The target was the Smr domain-containing protein from unclassified Flavobacteriales.

Target sequence: MTKRFIKKYQPTLELDLHGIQHREVFVLVEDFVLKNQNQLPLKIITGNSEKMKSIVINVLNQHQFNYLNGDYYNRGYIDVLN

Starting antibody Fv, with heavy (HC) and light (LC) chains each numbered sequentially: VH: EVQLVQSGAEVKKPGASVKVSCKASGYSFTYYTIHWVRQAPGQGLEWIGGILPLRSVTIYRRKFQGRVTMTADTSTSTVYMELSSLRSEDTAVYYCARMYSGRLPYWGQGTLVTVSS VL: DVQVTQSPSSLSASVGDRVTITCRSSQSLQDSKGVDMLSWYLHKPGKAPQLLIYEASTRASGVPDRFSGSGSGTDFTLTISSLQPEDFATYYCMQSESDLWTFGQGTKVEIK

Backbone model:
Amino acid sequence: MTKRFIKKYQPTLELDLHGIQHREVFVLVEDFVLKNQNQLPLKIITGNSEKMKSIVINVLNQHQFNYLNGDYYNRGYIDVLN
Amino acid sequence: EVQLVQSGAEVKKPGASVKVSCKASGYSFTYYTIHWVRQAPGQGLEWIGGILPLRSVTIYRRKFQGRVTMTADTSTSTVYMELSSLRSEDTAVYYCARMYSGRLPYWGQGTLVTVSS
Amino acid sequence: DVQVTQSPSSLSASVGDRVTITCRSSQSLQDSKGVDMLSWYLHKPGKAPQLLIYEASTRASGVPDRFSGSGSGTDFTLTISSLQPEDFATYYCMQSESDLWTFGQGTKVEIK
Repeated sequence: MTKRFIKKYQPTLELDLHGIQHREVFVLVEDFVLKNQNQLPLKIITGNSEKMKSIVINVLNQHQFNYLNGDYYNRGYIDVLN
Repeated sequence: EVQLVQSGAEVKKPGASVKVSCKASGYSFTYYTIHWVRQAPGQGLEWIGGILPLRSVTIYRRKFQGRVTMTADTSTSTVYMELSSLRSEDTAVYYCARMYSGRLPYWGQGTLVTVSS
Repeated sequence: DVQVTQSPSSLSASVGDRVTITCRSSQSLQDSKGVDMLSWYLHKPGKAPQLLIYEASTRASGVPDRFSGSGSGTDFTLTISSLQPEDFATYYCMQSESDLWTFGQGTKVEIK
């Protein structure tokens, strides 16, 4: 390969929920995932709060999104999938 | 790259209001909280509050509650901080900063607000 | 409110010195997985603050390895292993575990 075309990768769209009160989270996550559902995958940064994560997962289940709950090195986010 | 560009210096009299702007570029403006931090002469950094542009969700330090208002304009990717009933102790450099995962990696250049009679 | 207190308030040092600054929190800064929500900033007059360390011990992008953070829970330390001319500044810790964020009062590192 004597020539390489470098295509800039589109970063995964992320919503960062740090500092957001739990009562606000449902509506924020719903707006984010529904508005951007044609740009999957998406990332939601939750931190390690199990309550925050349960709210996010509830939104995703209600709208039938698949997801992965972080990875075993970092559980501070949720990936929203097709 | 992430950039935050703030409005210019302001001189105000006690009792007035000031509105400082912070224009953001290089990221998805709507989905990250912008925080405001100030430093008065001879003092340390003081956190004021933050705004998530998504539905304009705000949080303020209690001592500023009732005097500070933060707003966001997604059409211009600009956050505003308005501080009312100004006092001489509000003289400070005011910074906006974009949060990422509970830390502040990106900062505006600062805006000097001077409150004097 | 969560309070964070730095020590010392100021110090004088020479280029090449090892510098140690402490930050003590009134409450644990650990989240439910043991991650410490404590960051360190460098601030020089006329410039914006610069993030050095986050999550107690992780260096931010572009920060030289002479800067290191340690500690957990309530007691944290920033160490500069060999002070350089550009390191004379005021250093701040900040807690972001609670909804209301708090800076320490700062530690001014001055040239001897």

All structures and binding effects described here were predicted by a model, and none was measured at the bench.

## Candidate 1: LC position 99

Mutating D to Y at position 99 in LC CDR-L3 gave a predicted gain. The aspartate had only grazed target Q21, while the tyrosine lightly reached both G19 and Q21. Nearby, LC S96 acquired a backbone hydrogen bond to target H18. A broad, neutral ring may cover this target loop better than a short, charged side chain. This candidate became the baseline.

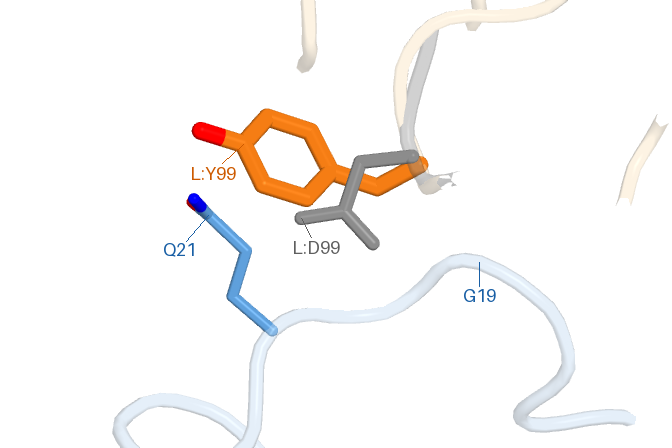
LC D to Y at position 99, with the old side chain in gray, the new one in orange and target G19 and Q21 in blue. Throughout, dashed lines are the polar contacts of just the one model drawn; the description keeps to bonds found in a majority of the models.

## Candidate 2: HC position 101 and LC position 32

Together, HC S to A at position 101 and LC S to D at position 32 were predicted to stabilize the complex. In CDR-H3, the alanine kept the backbone hydrogen bond to target D16. In CDR-L1, the aspartate bonded to the backbone of target E50, whereas serine had bonded to that of N48. The LC S96 bond to target H18 disappeared, as did contact between HC L54 and target D31. The shifted CDR-L1 bond was a plausible source of the gain, but neither mutation was tested alone. Both entered the baseline.

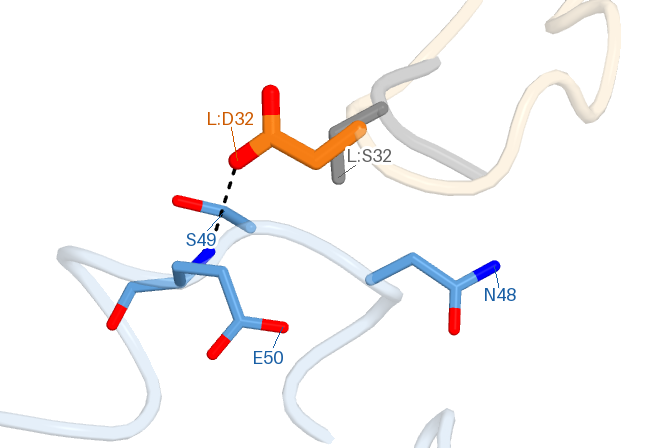
LC S to D at position 32, beside target N48, S49 and E50.

## Candidate 3: HC position 31

A large predicted loss followed HC Y to R at position 31, in CDR-H1. Like tyrosine, arginine lay against target L15 and F32, hydrogen-bonded to N36 and paired backbones with D16. It even added contact with target E14, while HC R55 settled against target D31. The contacts therefore did not explain the loss, although a flat ring may suit the leucine and phenylalanine better than a flexible, charged chain. The baseline kept tyrosine.

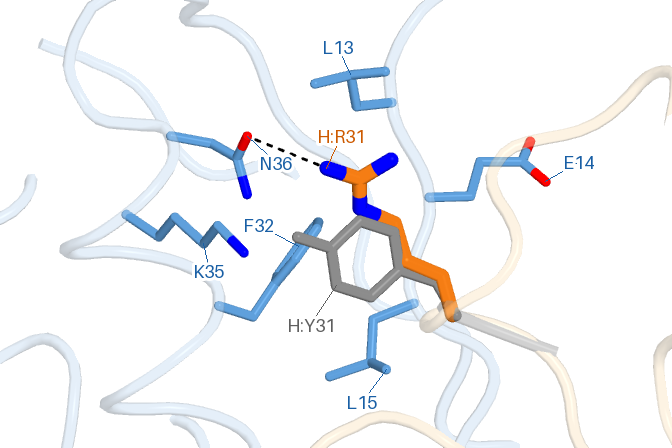
HC Y to R at position 31, with target L13, E14, L15, F32, K35 and N36.

## Candidate 4: HC position 32

HC Y to L at position 32 left predicted binding essentially unchanged. Leucine still rested on target D16 but could not make the tyrosine's hydrogen bond to E14. HC Y100 now touched and bonded to that glutamate, perhaps compensating, while HC L54 lost contact with target L15. The mutation was not carried forward.

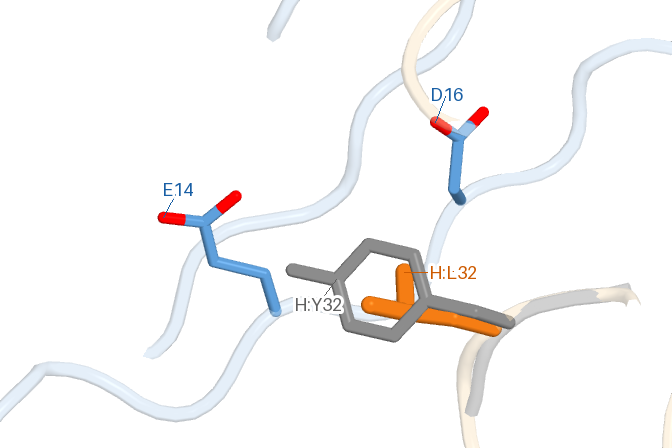
HC Y to L at position 32, near target E14 and D16.

## Candidate 5: HC position 28 and LC position 32

Pairing HC S to E at position 28 with LC D to E at position 32 made little predicted difference. The HC glutamate leaned on target L13, which serine had scarcely reached. The LC glutamate preserved the bond to the target E50 backbone and added contact with S49, and LC Y99 gained a hydrogen bond to target H22. Either acidic side chain seemed acceptable at LC position 32, and the baseline stood.

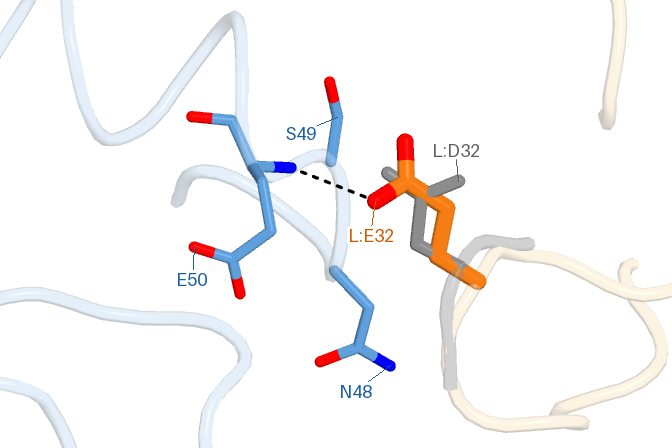
LC D to E at position 32, alongside target N48, S49 and E50.

## Candidate 6: LC positions 31 and 99

The combination of LC D to N at position 31 and LC Y to V at position 99 was predicted to destabilize the complex greatly. Asparagine lost the aspartate's hydrogen bond to target N48 and hardly touched it. Valine only skimmed target G19 and Q21, against which the baseline tyrosine now sat closely. New contacts of LC D32 with target S49 and LC V35 with target N48 evidently did not compensate. Either mutation could have been responsible, and both were dropped.

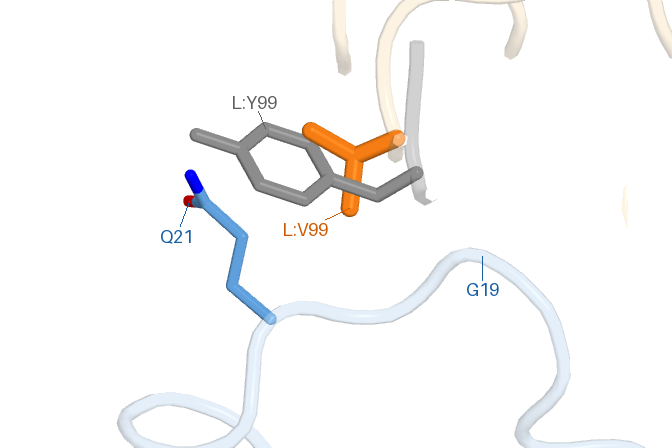
LC Y to V at position 99, facing target G19 and Q21.

## Candidate 7: HC position 52

Changing L to N at position 52 in HC CDR-H2 produced a large predicted loss. Leucine had nestled against target I20 and L28, but the variant could not be placed reliably on the target, so its contacts were unknown. A polar amide was probably a poor partner for those hydrophobic side chains. Leucine stayed.

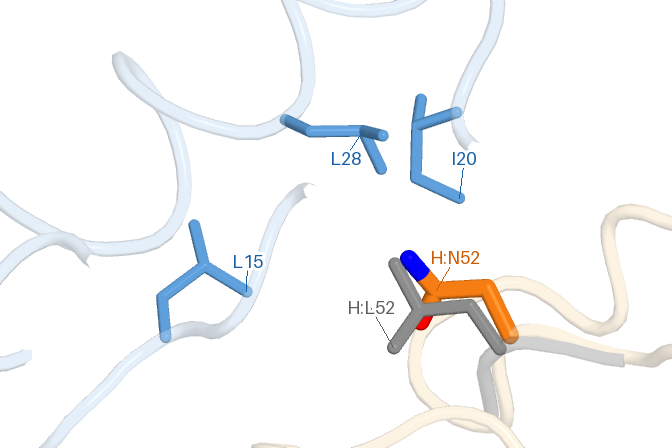
HC L to N at position 52, with the variant superimposed on the baseline pose near target L15, I20 and L28.

## Candidate 8: HC position 54

HC L to Y at position 54 was predicted to be strongly destabilizing. Leucine had bridged L15 on a target strand and L28 on a target helix. Tyrosine kept L28 but exchanged L15 for target D31, whose backbone it hydrogen-bonded, and HC R55 came away from target V27. The ring may have been too bulky for the leucine's niche, and it was not adopted.

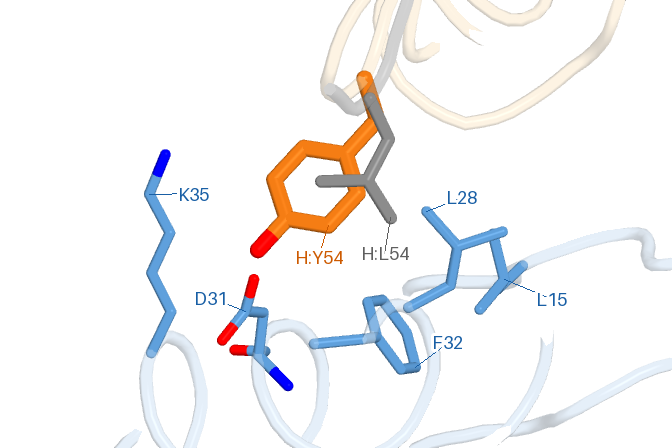
HC L to Y at position 54, among target L15, L28, D31, F32 and K35.

## Candidate 9: HC position 101 and LC position 31

With HC A to H at position 101 and LC D to L at position 31, the predicted loss was large. Histidine retained the backbone bond to target D16, bonded to E14 and took over contact with I45 from HC Y100. HC L54 and R55 also closed in on target D31. The LC leucine still touched target N48 but could not hydrogen-bond to it. That bond had also vanished in candidate 6, making it a likely factor, though neither candidate isolated it. The baseline was unchanged.

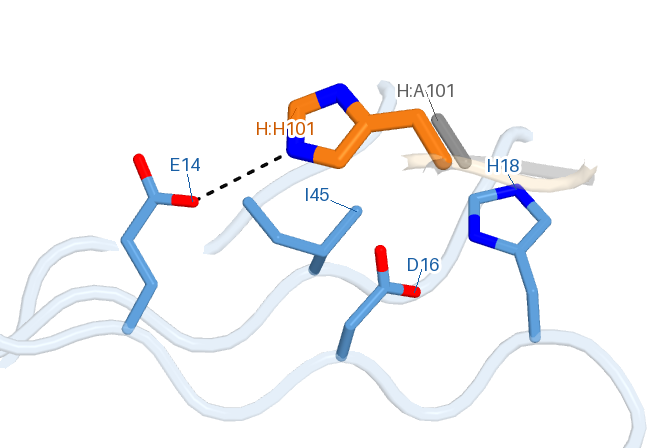
HC A to H at position 101, with target E14, D16, H18 and I45.

## Candidate 10: HC position 33

The prediction hardly moved for HC T to S at position 33. Both residues made only glancing contact with target H18 and I20, so the threonine's methyl group apparently contributed little. The baseline retained threonine.

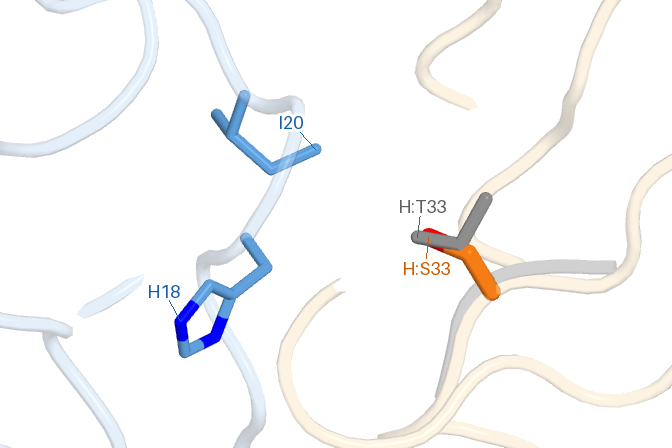
HC T to S at position 33, next to target H18 and I20.

## Candidate 11: HC positions 31 and 52

HC Y to H at position 31 plus HC L to Y at position 52 brought a large predicted loss. The original residues had covered target L15 and F32, and I20 and L28, respectively. No trustworthy arrangement emerged for the variant. A smaller, more polar ring at the first site or crowding at the second could have spoiled the fit, and neither mutation was kept.

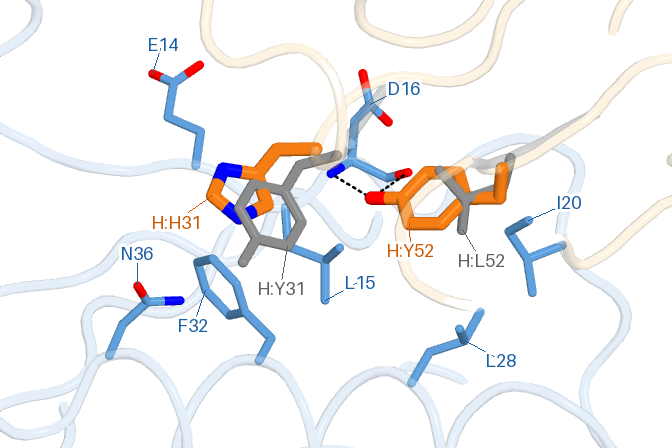
HC Y to H at position 31 and L to Y at position 52, with target residues including L15, I20, L28 and F32.

## Candidate 12: LC position 32

LC D to F at position 32 was predicted to destabilize the complex. Phenylalanine lay against target E50 but had no polar group to bond to its backbone. Losing that bond probably outweighed a new contact of HC L54 with target D31 and a hydrogen bond from LC Y99 to target H22. Aspartate remained in the baseline.

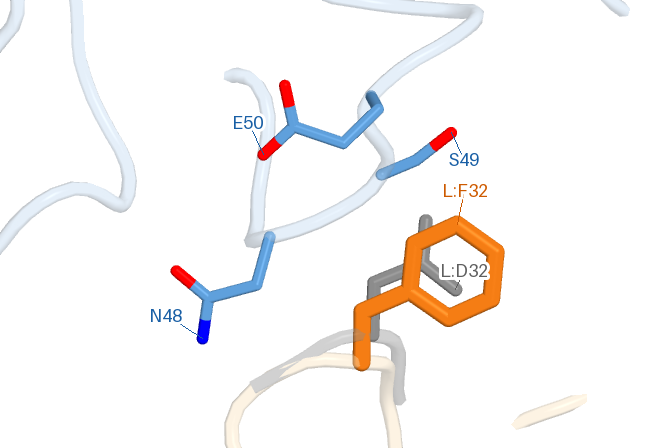
LC D to F at position 32, by target N48, S49 and E50.

## Candidate 13: HC positions 57 and 100

Combining HC V to Y at position 57 with HC Y to T at position 100 led to a large predicted loss. The new tyrosine kept valine's contacts with target E24 and L28, reached I20 and hydrogen-bonded to Q21, including its backbone. Its CDR-H2 neighbours also gained contacts with target L15 and D31. Threonine, however, gave up target I45 and merely brushed D16. Losing I45 may have contributed, but the two mutations' effects could not be separated. Both were discarded.

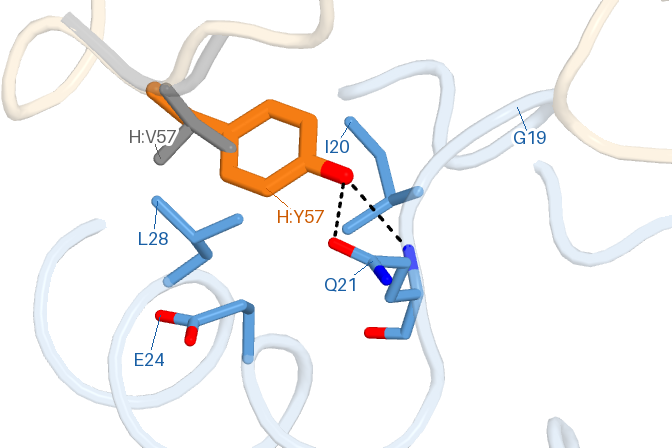
HC V to Y at position 57, amid target G19, I20, Q21, E24 and L28.

## Candidate 14: HC position 101

HC A to K at position 101 was about neutral in the prediction. Lysine maintained the backbone bond to target D16 and stretched along H18 and I45, while HC Y100 lost its own I45 contact. HC L54 also met target D31, and LC Y99 bonded to target H22. The position seemed tolerant, perhaps because its recurring bond needed no particular side chain. Alanine was retained.

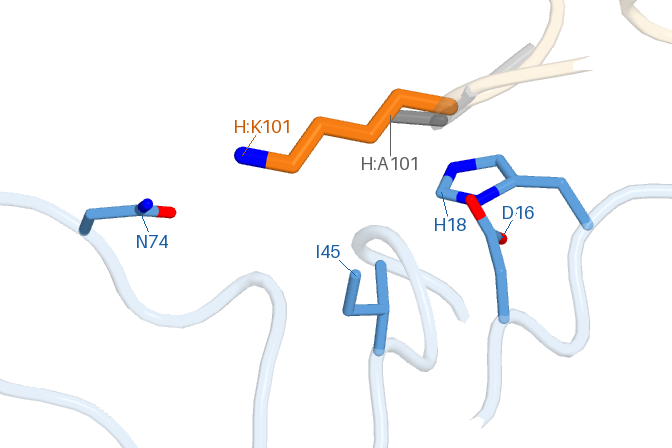
HC A to K at position 101, with target D16, H18, I45 and N74.

## Candidate 15: LC positions 32 and 99

LC D to Y at position 32, together with LC Y to T at position 99, was predicted to destabilize the complex severely. The new tyrosine contacted target N48 and E50 and hydrogen-bonded to E50, but the aspartate's bond to the backbone was gone. Threonine held target G19 but no longer reached Q21. Both changes resembled earlier losses at these positions, so both may have contributed. Neither entered the baseline.

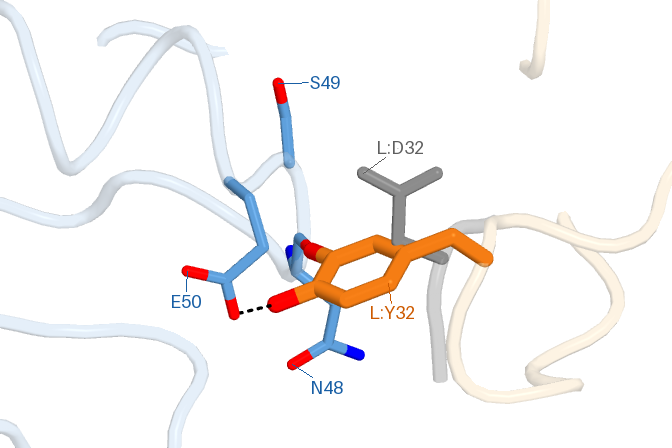
LC D to Y at position 32, opposite target N48, S49 and E50.

## Candidate 16: HC positions 55 and 101

For HC R to N at position 55 with HC A to S at position 101, the model predicted a large loss. Arginine had lain across V27 and L28 of the target helix and formed a salt bridge with its D31. Asparagine kept only L28, although HC L52 gained target L15. Serine preserved the backbone bond to target D16, so suspicion fell mainly on removing the arginine, a change never tested alone. The baseline held.

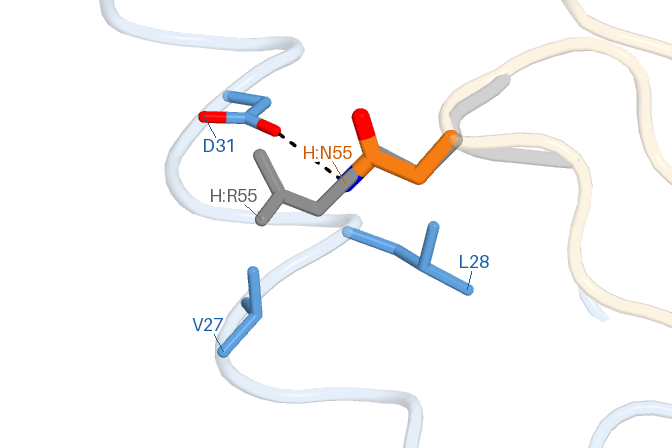
HC R to N at position 55, beside target V27, L28 and D31.

## Candidate 17: HC position 100

Mutating Y to S at position 100 in HC CDR-H3 resulted in a predicted loss. The ring had covered target I45, whereas serine made only faint contact with D16. As with threonine in candidate 13, a small polar residue seemed unable to reach that hydrophobic spot. Tyrosine was kept.

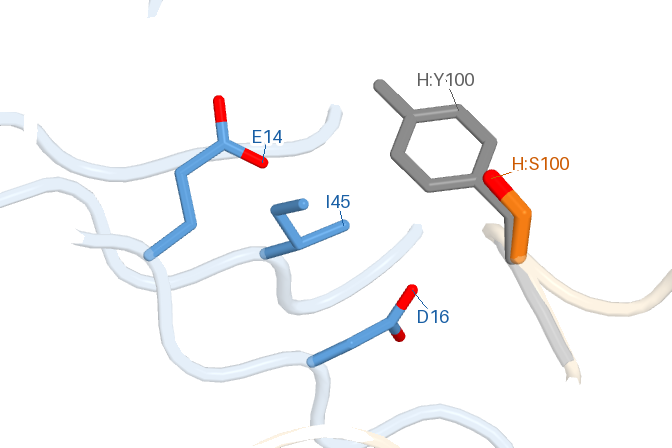
HC Y to S at position 100, near target E14, D16 and I45.

## Candidate 18: HC position 59

HC I to L at position 59 had no appreciable predicted effect. Isoleucine had rested on target Q21, and leucine only grazed G19 and Q21, suggesting that this CDR-H2 contact mattered little. The mutation was not taken up.

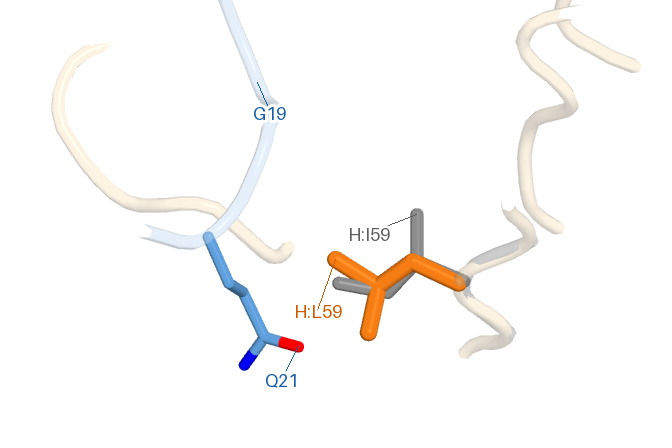
HC I to L at position 59, with target G19 and Q21.

## The best design and what the target favored

Candidate 2 was the best overall, with a large predicted gain over the start and a confidently modelled interface. It carried LC D to Y at position 99, LC S to D at position 32 and HC S to A at position 101.

Final sequence: VH: EVQLVQSGAEVKKPGASVKVSCKASGYSFTYYTIHWVRQAPGQGLEWIGGILPLRSVTIYRRKFQGRVTMTADTSTSTVYMELSSLRSEDTAVYYCARMYAGRLPYWGQGTLVTVSS VL: DVQVTQSPSSLSASVGDRVTITCRSSQSLQDDKGVDMLSWYLHKPGKAPQLLIYEASTRASGVPDRFSGSGSGTDFTLTISSLQPEDFATYYCMQSESYLWTFGQGTKVEIK

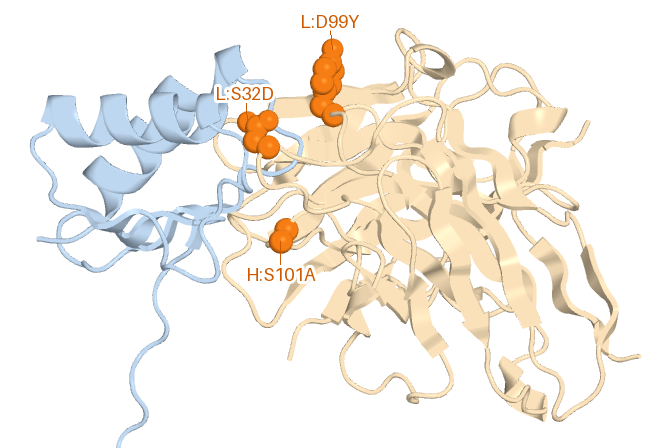
The final complex, with the target in pale blue, the binder in pale orange and side chains that differ from the start as orange spheres.

The predictions favored hydrophobic cover for target L15, I20, L28 and F32, supplied by tyrosine at HC position 31 and leucines at HC positions 52 and 54. They also favored a large ring at HC position 100 against target I45 and, less certainly, a long positive side chain at HC position 55 to pair with target D31.

At the target's loops, the preference was for tyrosine at LC position 99 over G19 and Q21, and for an acidic residue at LC position 32 to bond to the E50 backbone. Aspartate at LC position 31, bonding to target N48, also appeared important, though only paired mutations tested it. HC positions 28, 32, 33, 59 and 101 each tolerated some change.

The predictions argued against putting charge, polarity or extra bulk into the hydrophobic patch, shrinking the tyrosines at HC position 100 and LC position 99, or exchanging the CDR-L1 aspartates for hydrophobic residues. They favored preserving these interactions over simply adding contacts.